# Editing a minibinder against a DOMON-like domain-containing protein

The target was a DOMON-like domain-containing protein from Betaproteobacteria.

Target sequence: MRHPDHPARAVLRIHAAVVVEADLRLTLHYHLRGRLDALRVPTPDHALPADRLWAHTCFEVFIARSGSPAYREFNFSPSGQWASYLFDDYRARIDALPPAPPRLEVLRSGDLLSLSATLDADALPAGMTAQTLDELRLGISAVVEAADGRLSYWALAHPAERPDFHDARAFCWQAPEPDPYF

Starting minibinder sequence: MTDEEIYEEGLEEVYEFFDENDIEITDNSKMEVKDGILYFLTSTRTGDKVRFSFYFLNEEKYQ

Structure prediction before any mutation:
Amino acid sequence: MRHPDHPARAVLRIHAAVVVEADLRLTLHYHLRGRLDALRVPTPDHALPADRLWAHTCFEVFIARSGSPAYREFNFSPSGQWASYLFDDYRARIDALPPAPPRLEVLRSGDLLSLSATLDADALPAGMTAQTLDELRLGISAVVEAADGRLSYWALAHPAERPDFHDARAFCWQAPEPDPYF
Amino acid sequence: MTDEEIYEEGLEEVYEFFDENDIEITDNSKMEVKDGILYFLTSTRTGDKVRFSFYFLNEEKYQ
């Protein structure tokens, strides 16, 4: 039950859509609806430090395989900037060849901020095939910076006491599985 | 967020995606809402499977 003293929030809702195609192309669509003039939304004409996109309004995906502690993180900024990181365990960053650059599309219209990110198959865990997509796990999240600089954290699941998008229990998205007669 | 709201908004996203990409969906599609997620699974004319899901993100309560 909402406490009557809580201030109205600038973000009304955030939804995400995920598409996985047979060639393992992964497309993520994020839609944030709210009072955008009450938020700080990065723009293309102000470059951000690429290693700190998450300190501002930012959409994210974590890509993992069931049974493995390894995962890849992408940060997508409304500025059109992106970053990717590979981990072999919880927050244990390792060096790797970068994936193909994601293709980003960003649109701001009225009360809607939308971001679309298309990832090629090399963003998925090594050895993934169309036949093993039931092992794919995603963590899907967003950071939203208010006009006063406060950050809010949005995710499919929040298993930890504090915001922690790297918690593997939050990688709870699973690819739809067809029934035997589909 | 109700299953009906997820169906309605999720279906709009599904059709918008396929329309924007000029992808024709066959009659061989399935959809369901489970645990707050809309799942949509279809096969294209060439038999390729496309898996689509839609859901809302939840704000961490941490104040």

Every structure and every effect on binding described here came from computation rather than experiment.

## Leu41Ile + Tyr55Phe + Phe56Tyr

The binder edits Leu41Ile + Tyr55Phe + Phe56Tyr were predicted to boost binding greatly, and this mutant became the parent sequence. Phe55 sat where tyrosine had, among the target's Ala16, Val18, Ile140, Leu156 and Trp173. Shedding a hydroxyl plausibly suited that greasy patch, although the edit was not tested alone. Ile41 traded target Phe182 for Pro176 and Glu177, while Tyr56 stayed against target Arg13 and His15.

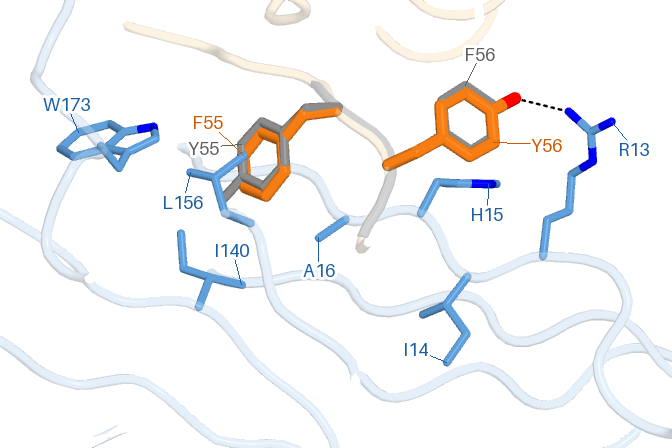
Tyr55Phe and Phe56Tyr near target Arg13, His15 and Trp173, with old side chains gray, new ones orange and target residues blue. Throughout, dashed lines are the polar contacts of just the one model drawn; some don't hold up in repeat predictions, and the text doesn't count them.

## Phe52Tyr + Ser53Asp + Glu59Leu

Phe52Tyr + Ser53Asp + Glu59Leu ranked far worse than the parent sequence. The binder adopted a different pose, in which Tyr52 took over the backbone hydrogen bond from position 53 to target Val18. Asp53 bonded to target His15 instead, and Leu59 left target Trp154. A charge at 53 may have been unwelcome in serine's largely nonpolar surroundings.

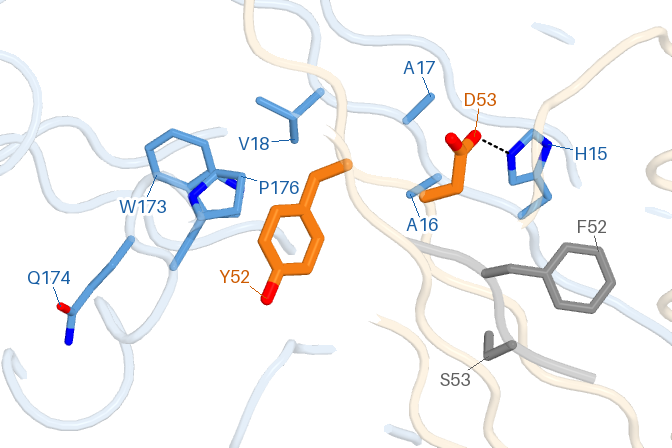
Phe52Tyr and Ser53Asp near target His15, Val18 and Trp173, with the parent overlaid on the mutant's pose.

## Met1Trp + Phe54His + Tyr56Leu

Binding was predicted to weaken with Met1Trp + Phe54His + Tyr56Leu. Trp1 gained contact with target Arg13, and His54 and Leu56 kept their predecessors' partners, but binder Glu60 no longer rested against target Tyr153. The smaller side chains perhaps covered target His15 less well, though the contacts offered no clear explanation.

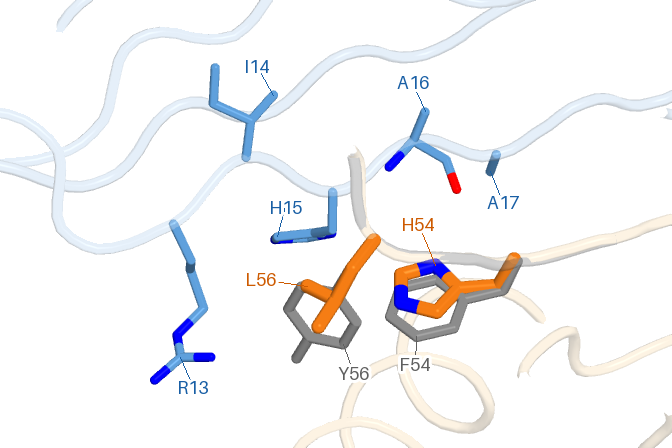
Tyr56Leu and Phe54His beside target Arg13 and His15.

## Ile37Trp + Phe52Tyr + Glu59Met

The Ile37Trp + Phe52Tyr + Glu59Met mutant ranked far worse. It could not be placed reliably on the target, so its contacts were unknown. In the parent sequence, Ile37 had touched target Leu156 and Phe52 had covered target Ala17 and Val19, nonpolar spots where extra bulk or a hydroxyl might have fitted poorly.

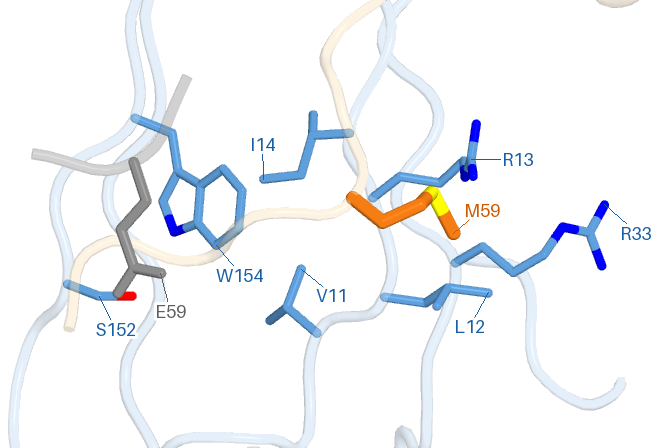
Glu59Met near target Arg13 and Trp154, with the mutant overlaid on the parent's pose.

## Ile41Val + Lys49Met + Ser53Phe

Together, Ile41Val + Lys49Met + Ser53Phe were predicted to diminish binding. Phe53 reached more nonpolar surface but gave up serine's hydrogen bond to target Trp173. Val41 and Met49 both left target Pro178 for Phe182, and binder Arg51 lost its bond to the backbone of target Pro176, suggesting a disturbed hold on the target's tail.

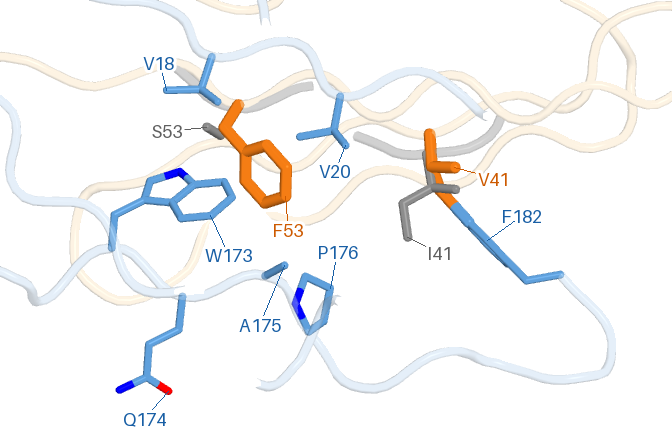
Ser53Phe and Ile41Val with target Trp173, Pro176 and Phe182.

## Phe17Tyr + Tyr39Lys + Glu59Asn

Phe17Tyr + Tyr39Lys + Glu59Asn ranked better, and all three edits joined the parent sequence. Each kept its target neighbors: Val19 and His29 for Tyr17, Pro176 for Lys39, and Trp154 for Asn59. Elsewhere, binder Lys30 gained a salt bridge to target Asp179, while binder Glu60 lost a hydrogen bond to target His158. A less negative binder may have suited the target's acidic tail.

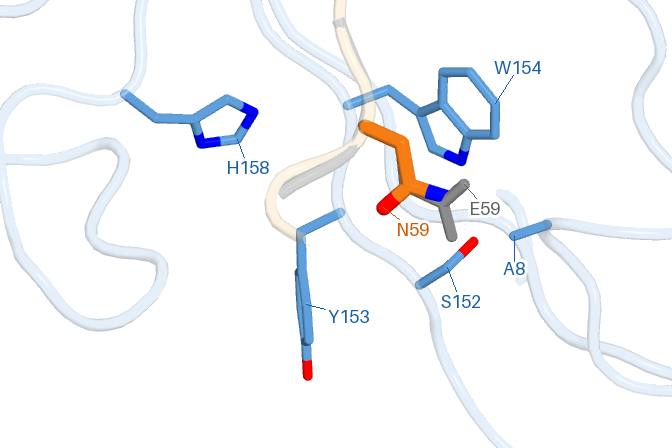
Glu59Asn beside target Ser152, Tyr153 and Trp154.

## Phe40Ala + Ser43Thr + Asn58Lys

Against the updated parent sequence, Phe40Ala + Ser43Thr + Asn58Lys ranked worse. Lys58 preserved the main-chain bonds at its position but lost asparagine's side-chain hydrogen bond to the backbone of target Leu156. Binder Lys30 also lost its salt bridge. Positions 40 and 43 had little or no target contact before or after, so any effect there was probably indirect.

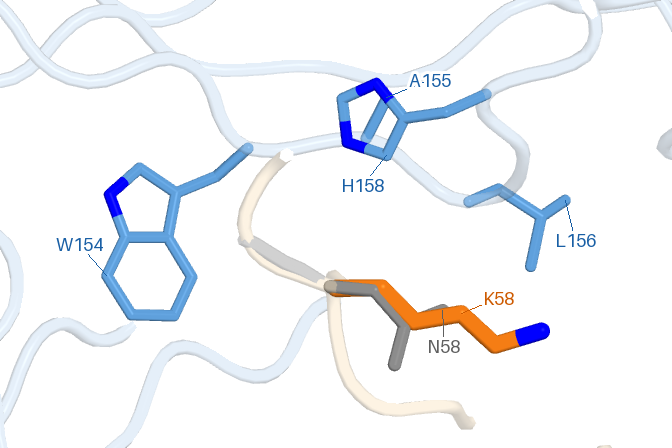
Asn58Lys next to target Ala155, Leu156 and His158.

## Phe40Val + Leu57Ile + Asn59Phe

Phe40Val + Leu57Ile + Asn59Phe was predicted to weaken binding sharply. The pose shifted, and Phe59 occupied Leu57's former site among target Ile14, Ile140, Ser141, Trp154 and Ala155. Ile57 only grazed the target, and Val40 made no lasting contact. Refilling the site apparently did not make up for the rearrangement, which also cost contacts with the target's tail.

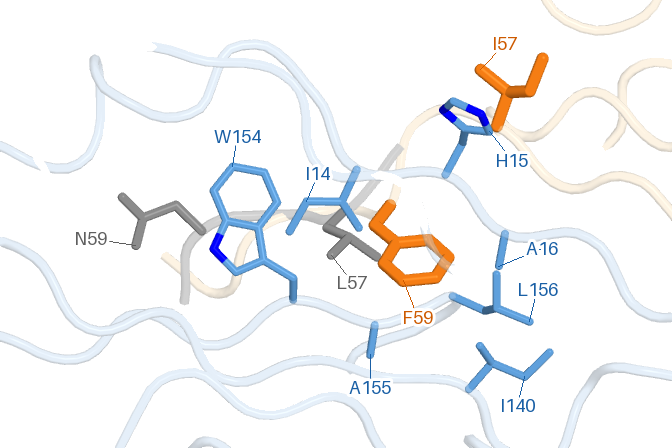
Asn59Phe and Leu57Ile near target Ile14, Ile140 and Trp154, with the parent overlaid on the mutant's pose.

## Ile37Thr + Val50Ala + Lys61Thr

With Ile37Thr + Val50Ala + Lys61Thr, the design ranked far worse. The smaller, more polar Thr37 lost isoleucine's contact with target Leu156, while Ala50 and Thr61 merely brushed the target. Binder Ile41 also slipped off target Pro176 and Glu177. Trimming hydrophobic side chains may have loosened both the interface and the binder's own sheet.

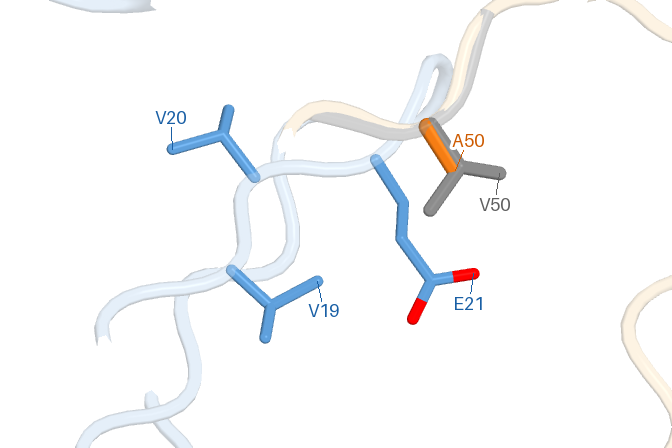
Val50Ala alongside target Val19, Val20 and Glu21.

## Ile41Leu + Tyr56Phe + Asn59Asp

Ile41Leu + Tyr56Phe + Asn59Asp left predicted binding about the same and was not carried forward. All three similarly sized replacements kept the same target partners. Because two of them restored starting residues, the result pointed indirectly to Tyr55Phe as the main source of the first mutant's gain.

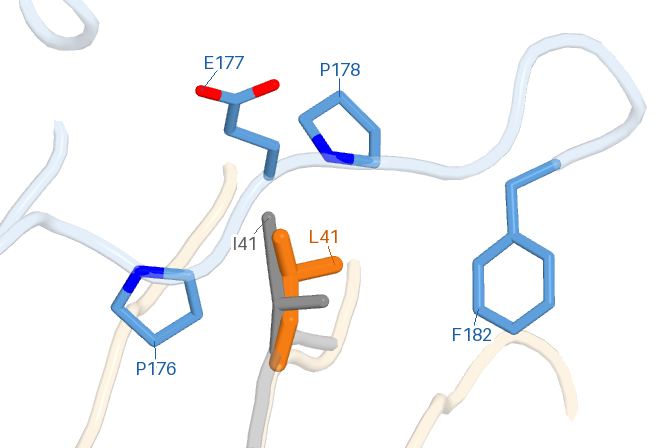
Ile41Leu beside target Pro176, Glu177 and Pro178.

## Asp48Leu + Arg51Val + Lys61Tyr

Predicted binding diminished greatly with Asp48Leu + Arg51Val + Lys61Tyr. Val51 still paired with the backbone of target Val20, but lacked arginine's reach to target Leu133 and its side-chain hydrogen bond to target Pro176. Those losses may have outweighed the new contacts of Leu48 with target Glu21 and Tyr61 with target His6.

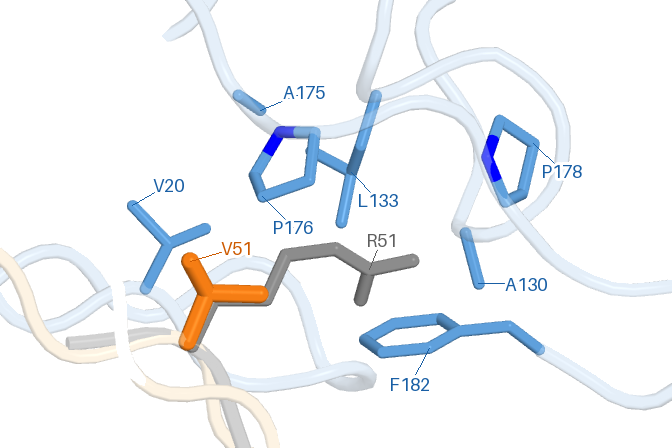
Arg51Val among target Val20, Leu133 and Pro176.

## Tyr17Phe + Asp48Ala + Phe52Trp

Tyr17Phe + Asp48Ala + Phe52Trp ranked far worse. Binder Phe17 lost target Val19, Trp52 lost target Ala17, and Ala48 only skimmed target Ala22. Phenylalanine at 17 had reached Val19 in earlier designs, so the bulky tryptophan may have disrupted how the binder's helix and strand shared this patch.

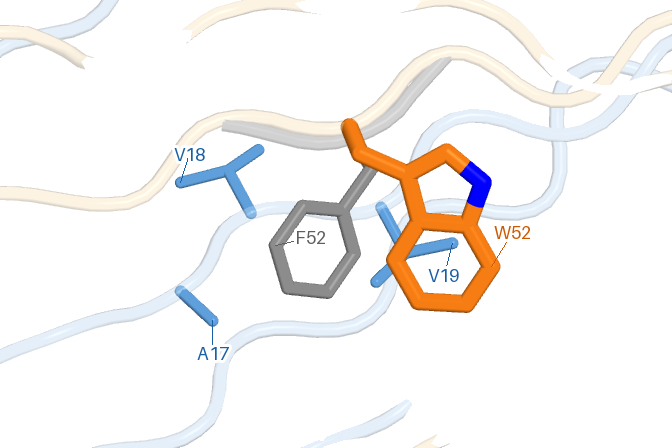
Phe52Trp with target Ala17, Val18 and Val19.

## Phe55Trp + Leu57Ile + Asn58Asp

The combination Phe55Trp + Leu57Ile + Asn58Asp was predicted to weaken binding substantially. Trp55 no longer touched target Val18, and Ile57 lost target Ile140, Ser141 and Trp154. Asp58 retained none of asparagine's hydrogen bonds, with binder Asn59 now pairing with target Ala155. The hydrophobic sites seemed to need particular shapes, though the new charge could also have contributed.

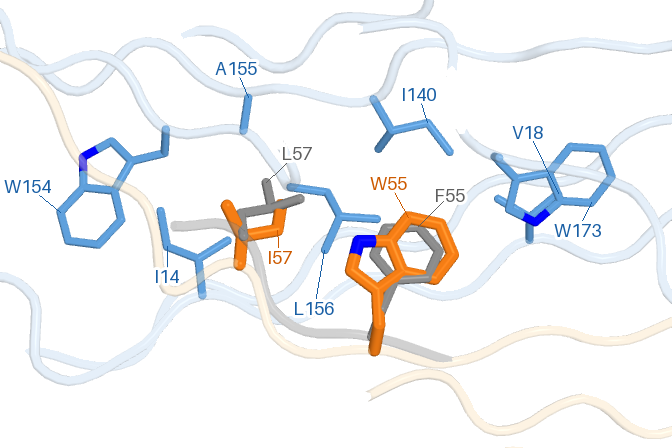
Leu57Ile and Phe55Trp amid target Ile14, Ile140, Trp154 and Trp173.

## Phe52Leu + Ser53Phe + Phe54His

The mutant carrying Phe52Leu + Ser53Phe + Phe54His ranked far worse. Leu52 held target Val19 but not Ala17, and Phe53 again sacrificed the hydrogen bond to target Trp173. His54 gained a bond to target His15. Binder Ile41 lost target Pro176 and Glu177, possibly because the ring at 53 crowded the tail.

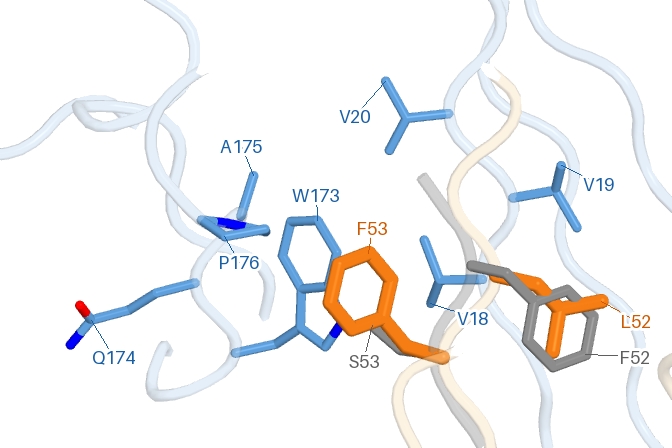
Ser53Phe and Phe52Leu near target Val19, Trp173 and Pro176.

## Phe55Tyr + Asn58Asp + Asn59Glu

Phe55Tyr + Asn58Asp + Asn59Glu was predicted to diminish binding steeply. Tyr55 returned a hydroxyl to the nonpolar patch and no longer nestled against target Ala16, although their backbones stayed paired. Asp58, lacking asparagine's amide donor, lost the bond to target Leu156. Either change could have outweighed the salt bridge that Glu59 formed with target Arg9.

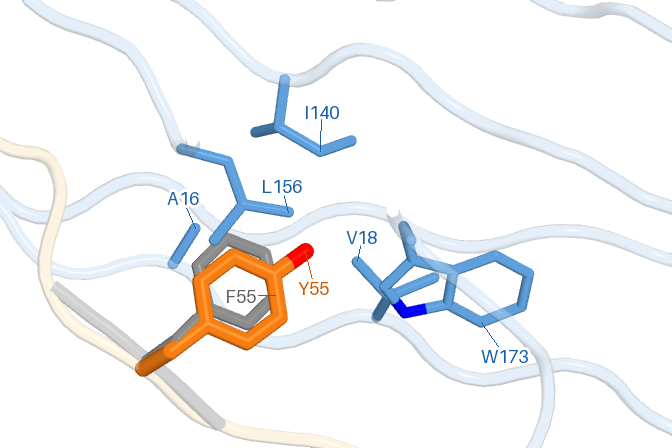
Phe55Tyr among target Ala16, Val18, Ile140, Leu156 and Trp173.

## Lys49Val + Ser53Thr + Tyr56Glu

Lys49Val + Ser53Thr + Tyr56Glu ranked about level with the parent sequence, which stayed in place. Thr53 kept a hydroxyl bonded to target Trp173, added a bond to the backbone of target Val18 and touched target Pro176. Val49 lost target Pro178 and Glu56 lost target Arg13, so gains and losses may have canceled.

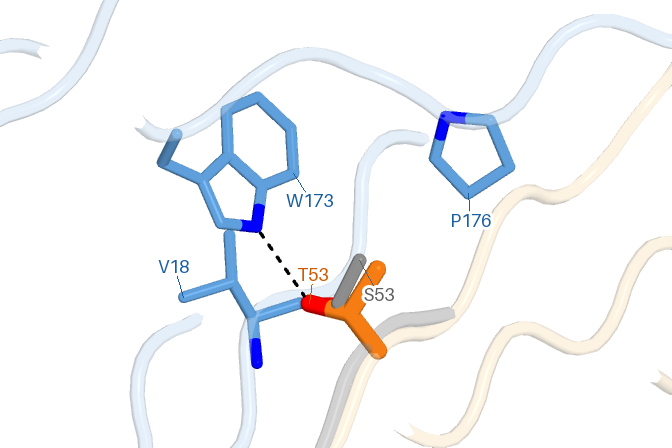
Ser53Thr with target Val18, Trp173 and Pro176.

## The best design and what the target wants

The best design combined Leu41Ile + Tyr55Phe + Phe56Tyr with Phe17Tyr + Tyr39Lys + Glu59Asn. It ranked far better than the start, and its interface was predicted with confidence.

Final sequence: MTDEEIYEEGLEEVYEYFDENDIEITDNSKMEVKDGILKFITSTRTGDKVRFSFFYLNNEKYQ

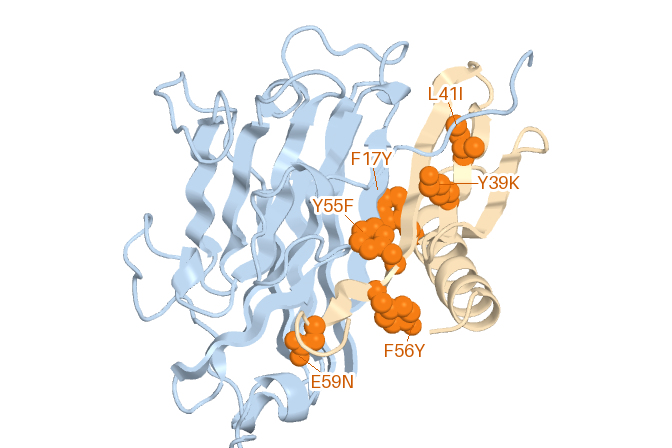
The final complex, with the target pale blue, the binder pale orange and side chains that differ from the start as orange spheres.

The predictions favored a binder strand whose backbone, at positions 49, 51, 53, 55 and 57, paired with the target from Ala22 back to Ile14. Binder positions 58 and 60 extended the pairing to target Ala155 and Tyr153.

Because edits came in groups, the side-chain preferences remained inferences. The predictions favored Phe55 and Leu57 in the hydrophobic sites around target Ile140, Phe52 over target Ala17 and Val19, and Ile37 against target Leu156. They also favored well-placed hydrogen bond donors: Arg51 for target Pro176, serine or threonine at 53 for target Trp173, and Asn58 for target Leu156. Isoleucine or leucine served at binder position 41, and positions 49, 56 and 59 allowed some variety.

The edits to avoid, judging by the lower-ranked mutants, were tyrosine or tryptophan at 55, isoleucine at 57, a ring or negative charge at 53, a charge at 58, valine at 51, and the replacements tried for Ile37 and Phe52.